The target is flavodoxin from Methanocella sp. CWC-04.

Target sequence: MISRFGVKVKTLIVYYSRTGKTRMVAHKLSSMLGCDIEEITDKEDRSGPIGFLRSGRQARDKELIDINDLSKDPASYDMIIIGTPVWAWTMASPVRSFIHKYRDRFNKVAIFCTCGSVGADSAMSEIEVLSGKKALSFLGLKNAELKEDLCGQKLKGFVEEIKNK

Starting binder sequence: DDEEDDEDNAAKFAMLKEIIPQAVKALIKETGEDQPSPDDFALIYFVLEEYTPNQKLINAAIDSYKAENGIQ

Here is the predicted structure of the unmutated complex.
Amino acid sequence: MISRFGVKVKTLIVYYSRTGKTRMVAHKLSSMLGCDIEEITDKEDRSGPIGFLRSGRQARDKELIDINDLSKDPASYDMIIIGTPVWAWTMASPVRSFIHKYRDRFNKVAIFCTCGSVGADSAMSEIEVLSGKKALSFLGLKNAELKEDLCGQKLKGFVEEIKNK
Amino acid sequence: DDEEDDEDNAAKFAMLKEIIPQAVKALIKETGEDQPSPDDFALIYFVLEEYTPNQKLINAAIDSYKAENGIQ
């Protein structure tokens, strides 16, 4: 990515997605920014309503879980864009675990999330605090906006904020 | 076209009615409580939103469970 000052800014999007909605947003942003992308993966079976219920409880309780190692080193990037679904008004447990494990390697951060209805601001504020960095920009998207393809202006605004900083 | 879920509401309601007791059982086992808390039902509500956007249907299923089980 090239900033508004003509400086090359090496950027990585790191995200978790259970159902593909956050993954779709991450890929759109990666295309718009021309940057690298990596999905956080874990070994938990989160399928079905009980799996989703357990996922929500883990997030509510702020549990750390085992995640697979990233293939890309966050320390080699000027900026990390963190993406999460909102679970129980907070970040997904794999994202919390990623931040906890790698935050000493972050330079600049920006944050986005997908949610059903509520909790985006709370989740992104908590991510900012946990990262130990002041986020350059925040983007919260509702699932309905994704279904209706109504998110284009919000995506452009997020990208422009990142490029101007 | 995606607004034709009224014909499927009976099937969706039956599905929600199957999910709720399983979710309650899982939550009670973790907490050791006799009944789910309001926060536990809020969590169940968010889980059920995965299966339908129809808030009235979700609330009706939760209310039916509460009535059947003597929960306020």
């Amino acid at each position: 990515m090239i900033s508004r000052f003509g400086v090359k800014v090496k950027t990585l999007i790191v995200y978790y997605s259970r159902t593909g909605k956050t993954r779709m947003v991450a890929h759109k942003l990666s295309s718009m920014l021309g940057c690298d992308i990596e999905e956080i993966t874990d070994k938990e079976d989160r399928s079905g309503p009980i799996g989703f219920l357990r996922s929500g409880r883990q997030a509510r309780d702020k549990e750390l879980i085992d995640i697979n190692d990233l293939s890309k080193d966050p320390a080699s990037y000027d900026m990390i864009i963190i993406g999460t679904p909102v679970w129980a008004w907070t970040m997904a447990s794999p994202v919390r675990s990623f931040i906890h494990k790698y935050r000493d390697r972050f330079n600049k951060v920006a944050i986005f999330c997908t949610c059903g209805s509520v909790g985006a601001d709370s989740a992104m504020s908590e991510i900012e605090v946990l990262s130990g960095k002041k986020a350059l920009s925040f983007l919260g998207l509702k699932n309905a906006e994704l279904k209706e393809d109504l998110c284009g202006q919000k995506l452009k605004g997020f990208v422009e904020e990142i490029k101007n900083k | 076209d995606d607004e034709e879920d009224d014909e499927d509401n009976a099937a969706k309601f039956a599905m929600l009615k199957e999910i709720i007791p399983q979710a309650v059982k899982a939550l009670i086992k973790e907490t050791g409580e006799d009944q789910p808390s309001p926060d536990d039902f809020a969590l169940i509500y968010f889980v059920l939103e995965e299966y339908t956007p129809n808030q009235k249907l979700i609330n009706a299923a939760i209310d039916s469970y509460k009535a059947e089980n003597g929960i306020q």

All structures and binding outcomes here are computed predictions; none has been measured.

## Design 1: A23L

A23L outperforms the starting binder in silico. Ala23, in the binder's first helix, only grazes the target's Ile50 and Leu53, whereas leucine packs against target Pro49 and Leu53. The longer side chain probably buries more of this hydrophobic patch. This design becomes the template, the running best on which further swaps are made.

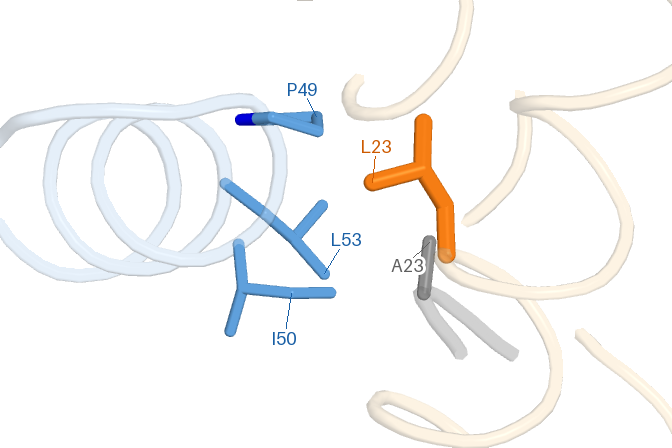
A23L beside target Pro49, Ile50 and Leu53, with the old side chain in gray, the new one in orange and target residues in blue. Throughout, dashed lines are the polar contacts of just the one model drawn; a bond that most other predictions lack is treated as absent in the text.

## Design 2: A26D+I28K+F46Q+P53D

With A26D+I28K+F46Q+P53D, the modelled interaction gets stronger. In the binder's second helix, Phe46 lies against target Phe52, Gly56, Trp87 and Ala88; glutamine trades that packing for a hydrogen bond to the Ala88 backbone. Binder Asp26 packs on target Ile50 and forms a salt bridge with Arg54, while Asp53, in a binder loop, reaches target Ala144. Position 28 makes no lasting contact before or after.

Binder Leu23 also picks up target Ile50, although binder Glu30 loses its salt bridge to Arg57. No swap can be credited individually, and all four enter the template.

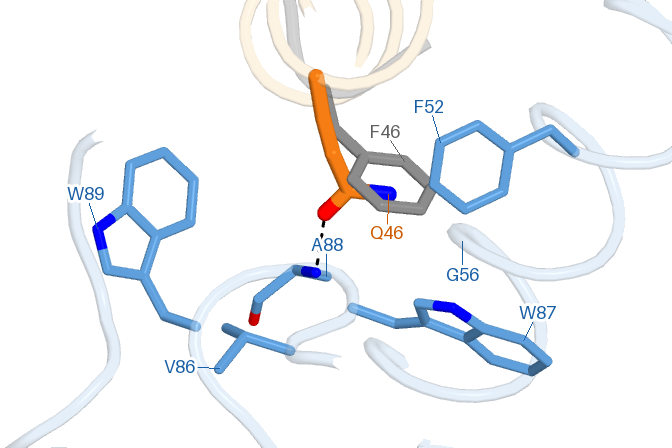
F46Q among target Phe52, Gly56, Trp87, Ala88 and Trp89.

## Design 3: M15K+Q22L+S64D

M15K+Q22L+S64D is predicted to bind better and becomes the template. Binder positions 15 and 64 have no stable contact with the target, and Leu22 merely brushes target Ile50. Elsewhere, binder Gln46 gains packing on target Trp89, and binder Glu50 loses a salt bridge to Lys21. The contacts do not clearly explain the gain.

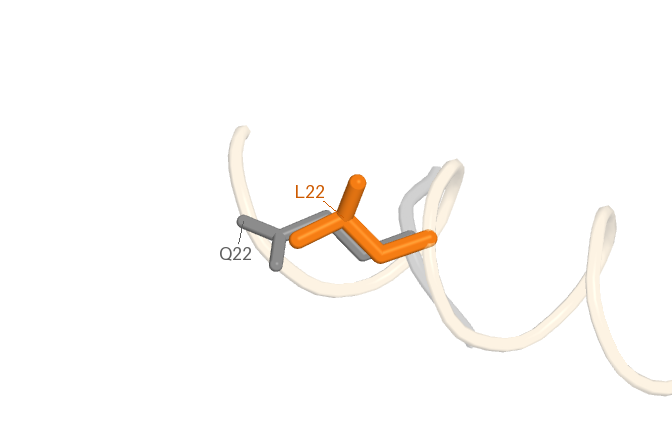
Q22L, with no target residue near enough to be drawn.

## Design 4: I19A+A42I+Q46Y+Q55F

I19A+A42I+Q46Y+Q55F underperforms in silico by a wide margin. Shortening binder Ile19 removes its packing on target Pro49. Tyr46 gives up glutamine's contacts with target Ala88 and Trp89, instead hydrogen bonding to Arg18 and Trp87 and packing on Gly56 and Trp87. Binder Ile42 still meets Trp89, and Phe55 now rests on target Gly116 and Ser117.

The first helix also loses the contacts of Leu23 with target Ile50, Asp26 with Arg54 and Leu27 with Arg57. Its loosening may outweigh the new contacts.

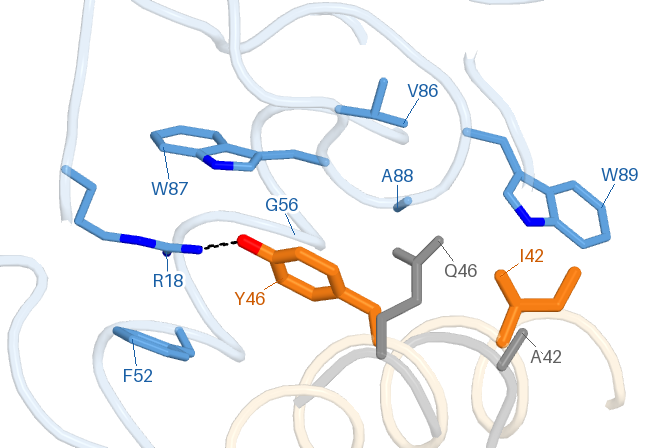
Q46Y and A42I near target Arg18, Trp87, Ala88 and Trp89.

## Design 5: L22Y+L23T+L27I

The modelled interaction gets much weaker with L22Y+L23T+L27I. Binder Thr23 keeps target Leu53 but no longer reaches Pro49 or Ile50. Binder Ile27 also keeps Leu53 while losing Arg57, and Tyr22 skims Ile50 as leucine did. A short, polar threonine plausibly covers the hydrophobic patch poorly, consistent with design 1, though the second helix also loses contacts with target Arg60 and Trp89.

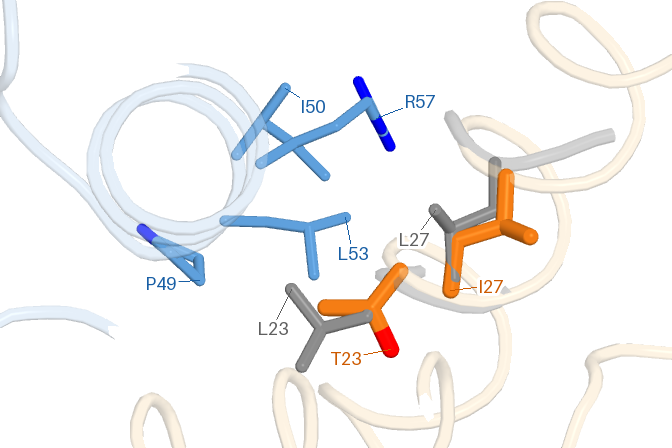
L23T and L27I facing target Pro49, Ile50, Leu53 and Arg57.

## Design 6: L43M+Y45F+E50M

L43M+Y45F+E50M is predicted to bind far worse. Binder Glu50 pairs with target Arg18 and packs on Phe52; methionine packs on Gly48 and Phe52 but has no charge to offer the arginine. Binder Met43 retains target Arg57 and Arg60 while losing Gly56, and Phe45 drops the tyrosine's faint contact with target Ser117. The missing salt bridge is a reasonable suspect, but it is not isolated here.

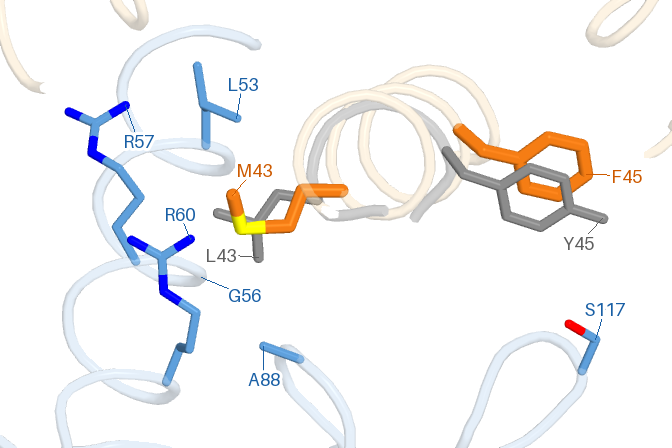
L43M and Y45F with target Gly56, Arg57, Arg60 and Ser117.

## Design 7: K29E+D39W+Q46I

In silico, K29E+D39W+Q46I heavily underperforms the template. Binder Trp39 packs on target Arg60 and Trp89, replacing a hydrogen bond from the Asp39 backbone to Arg60. Binder Ile46 packs on target Phe52 and Trp89, but its side chain cannot hydrogen bond to Ala88. Position 29 has no persistent contact either way. Added hydrophobic packing apparently does not make up for the polar contacts, or the new shapes fit poorly.

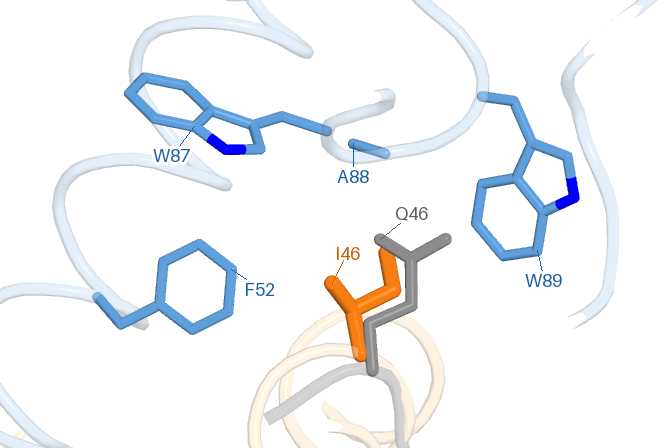
Q46I near target Phe52, Trp87, Ala88 and Trp89.

## Design 8: D39E+D40A+E50S

D39E+D40A+E50S makes the modelled interaction far weaker. The variant has no reliable predicted placement on the target, so its contacts cannot be read. In the template, binder Asp40 forms a salt bridge with target Arg60 and binder Glu50 with Arg18. Alanine and serine remove both charges, which may leave the second helix poorly anchored.

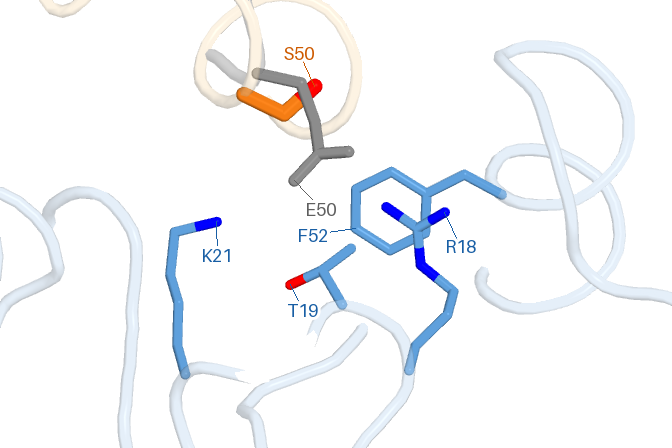
E50S, laid onto the template's pose, near target Arg18, Thr19, Lys21 and Phe52.

## Design 9: E30V+V47I+E50F

Predicted binding is much worse for E30V+V47I+E50F, and again the binder's position is too uncertain to interpret. The swaps remove the acid at binder 30, which in this template pairs with target Arg54 and Arg57, and the acid facing Arg18. They also enlarge binder Val47, which sits against target Pro49, Phe52 and Leu53. Lost charge pairing, crowding or both could be responsible.

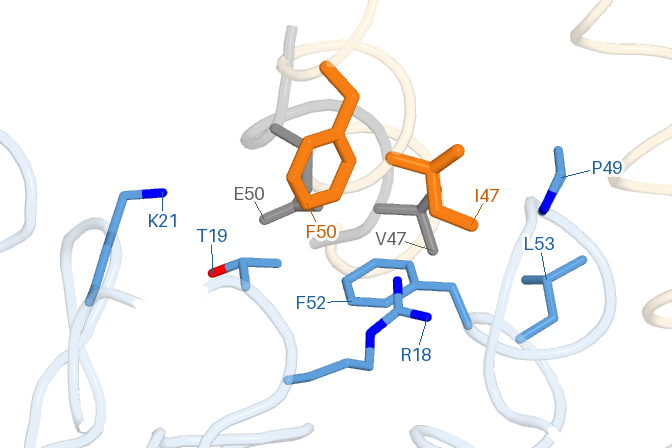
V47I and E50F with target Arg18, Pro49, Phe52 and Leu53.

## Design 10: L43A

L43A alone is predicted to bind far worse. Binder Leu43 packs on target Gly56, Arg57 and Arg60, whereas alanine makes only glancing contact with Leu53. Binder Asp39 and Asp40 both lose their bonds to Arg60, and binder Leu27 loses Arg57. Leucine likely fills the space over the glycine and supports the arginines' nonpolar stems, helping position them for polar partners.

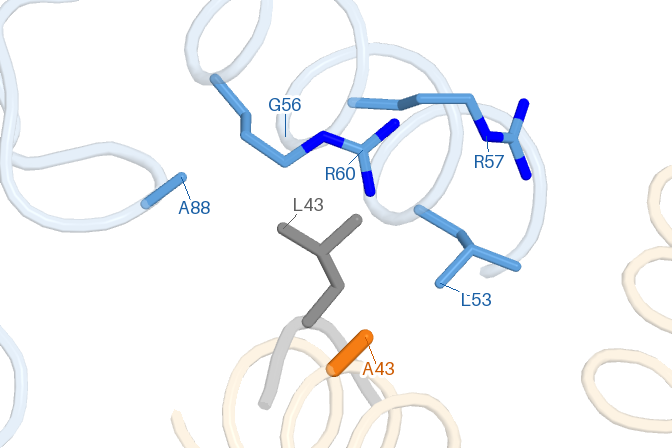
L43A opposite target Leu53, Gly56, Arg57 and Arg60.

## Design 11: D40W

D40W underperforms in silico. The binder's salt bridge to target Arg60 disappears, and tryptophan finds no lasting contact in its place. Binder Asp39 and Leu43 also let go of Arg60, and a new salt bridge from binder Asp53 to target Lys147 does not compensate. This single swap suggests that a small acid suits the site better than a bulky aromatic.

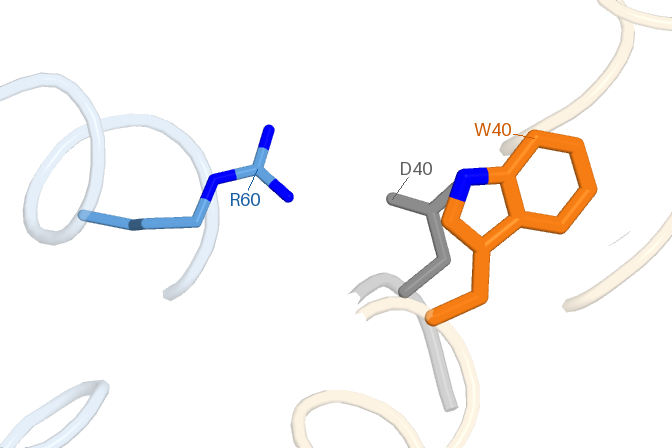
D40W next to target Arg60.

## Design 12: K29E

K29E leaves predicted binding about the same, and the template stands. Neither residue holds a contact with the target, although binder Leu27 loses its packing on target Arg57. Extra negative charge seems to bring nothing without a partner. The result also points to D39W, Q46I or both as the trouble in design 7.

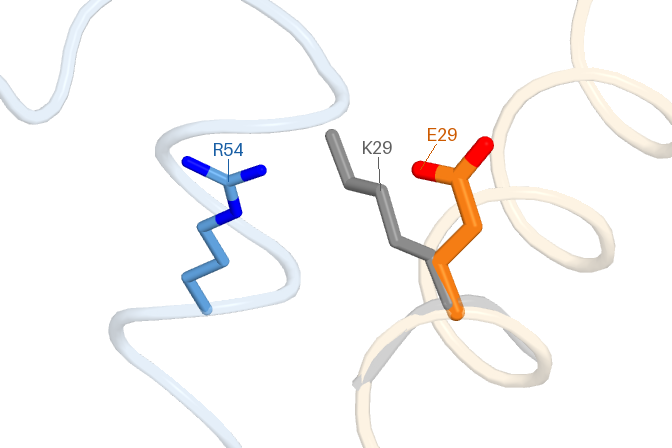
K29E near target Arg54.

## Design 13: L22Y+D26T+L27F

With L22Y+D26T+L27F, the modelled interaction weakens sharply. Binder Leu27 packs on target Leu53 and Arg57, but phenylalanine holds neither. Binder Thr26 keeps target Ile50 and loses the Arg54 salt bridge, while Tyr22 now packs on Ile50. Binder Ile19 also comes off target Pro49. The aromatic rings may keep the first helix from seating properly.

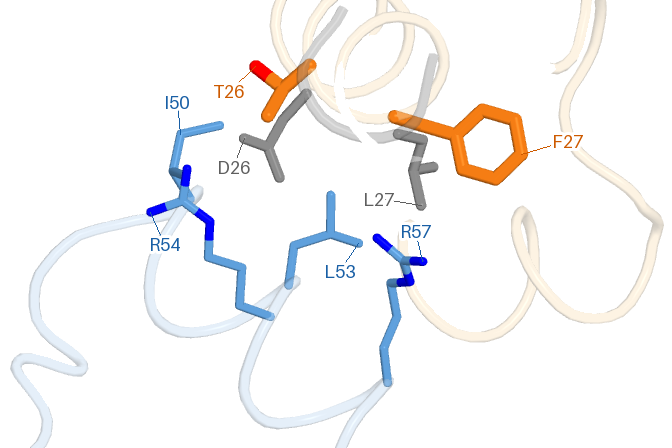
D26T and L27F with target Ile50, Leu53, Arg54 and Arg57.

## Design 14: D26V+L27I+D39L

D26V+L27I+D39L performs about level with the template in silico and is not carried forward. Binder Val26 exchanges the Arg54 salt bridge for packing on target Leu53, while keeping Ile50. Binder Ile27 retains Leu53 but not Arg57, and Leu39 hardly meets target Arg60, losing the backbone hydrogen bond.

These lost contacts therefore look dispensable, or are offset by valine's packing. Tolerance of Ile27 here shifts suspicion in design 5 toward L23T and L22Y.

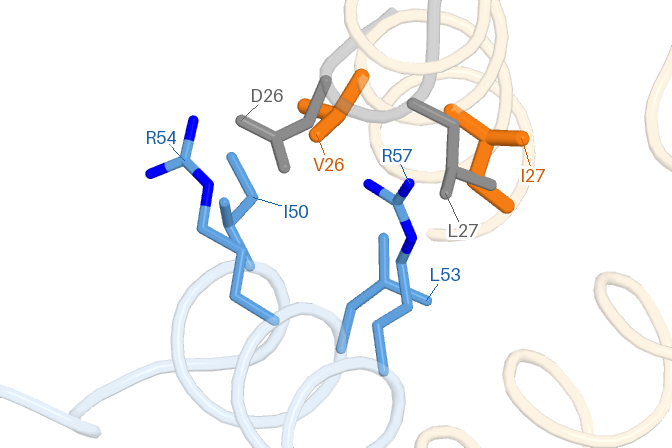
D26V and L27I against target Ile50, Leu53, Arg54 and Arg57.

## Design 15: L43I+I44V+Q46I+Q55E

L43I+I44V+Q46I+Q55E is predicted to bind much worse. Binder Ile43 keeps leucine's partners and adds target Leu53, and positions 44 and 55 remain marginal. Binder Ile46 packs on target Phe52 and Ala88 but loses the hydrogen bond and the Trp89 contact. Q46I is shared with design 7, making it a suspect, though isoleucines and valine also favor helices less than the residues leucine and glutamine.

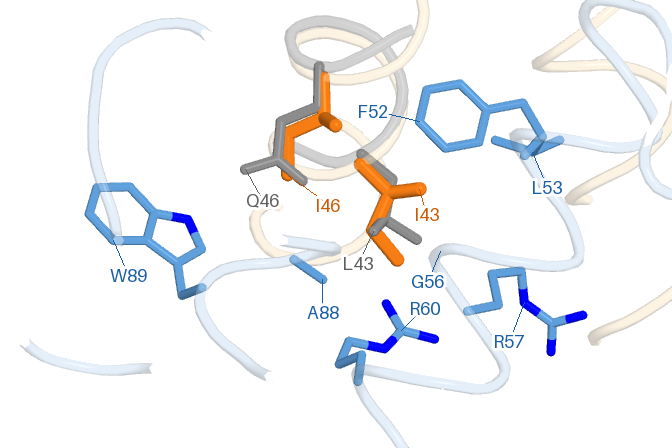
L43I and Q46I among target Phe52, Leu53, Gly56, Arg57, Arg60 and Ala88.

## Design 16: L23I+T31N+E50S+D53S

For L23I+T31N+E50S+D53S, the modelled interaction is far weaker. Binder Ser50 still touches target Phe52 but forms no salt bridge with Arg18. Binder Ile23 keeps target Pro49 and Leu53 while losing Ile50, and positions 31 and 53 shed only light contacts. Every design that replaces Glu50 falls steeply in silico, although none changes it alone.

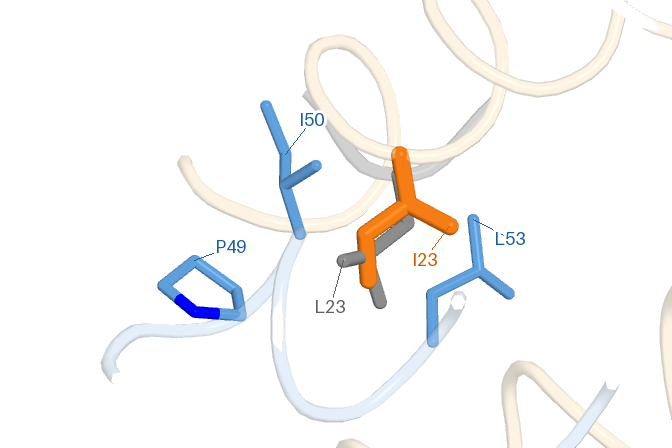
L23I beside target Pro49, Ile50 and Leu53.

## The final design

The best overall is design 3, carrying A23L, A26D+I28K+F46Q+P53D and M15K+Q22L+S64D. It is predicted to bind far better than the starting binder, with a confidently modelled interface.

Final binder sequence: DDEEDDEDNAAKFAKLKEIIPLLVKDLKKETGEDQPSPDDFALIYQVLEEYTDNQKLINAAIDDYKAENGIQ

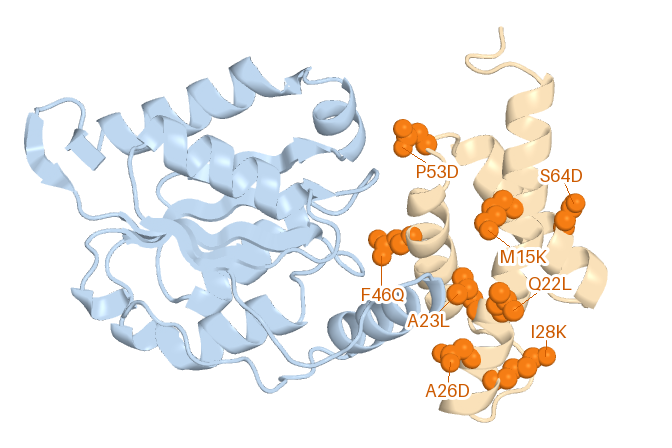
The whole final complex, with the target pale blue, the binder pale orange and side chains that differ from the start as orange spheres.

## What the target wants

The predictions favor aliphatic side chains over the target's Pro49, Ile50, Phe52 and Leu53, supplied by binder Ile19, Leu23, Leu27 and Val47. They also favor leucine at binder 43, against target Gly56, Arg57 and Arg60. Single swaps support leucine over alanine at both 23 and 43, while 27 appears to accept isoleucine.

Around this core, the predictions favor acids that meet the target's arginines: binder Asp40 for Arg60, Glu50 for Arg18 and, less certainly, Glu30 for Arg54 and Arg57. Only Asp40 is tested alone. Glutamine appears to suit binder 46, where it bonds to the target's Ala88 backbone and joins binder Ala42 against Trp89. Binder Glu49 contacts target Gly116 and Ser117 but is untested. Positions 26, 29 and 39 allow some variation.

The predictions argue against shrinking the core side chains, removing the acids at 40 and 50, or trading Gln46 for a hydrophobic residue. Every design that introduces an aromatic side chain is predicted to bind worse, though mostly with other swaps present, so added bulk alone does not appear to help.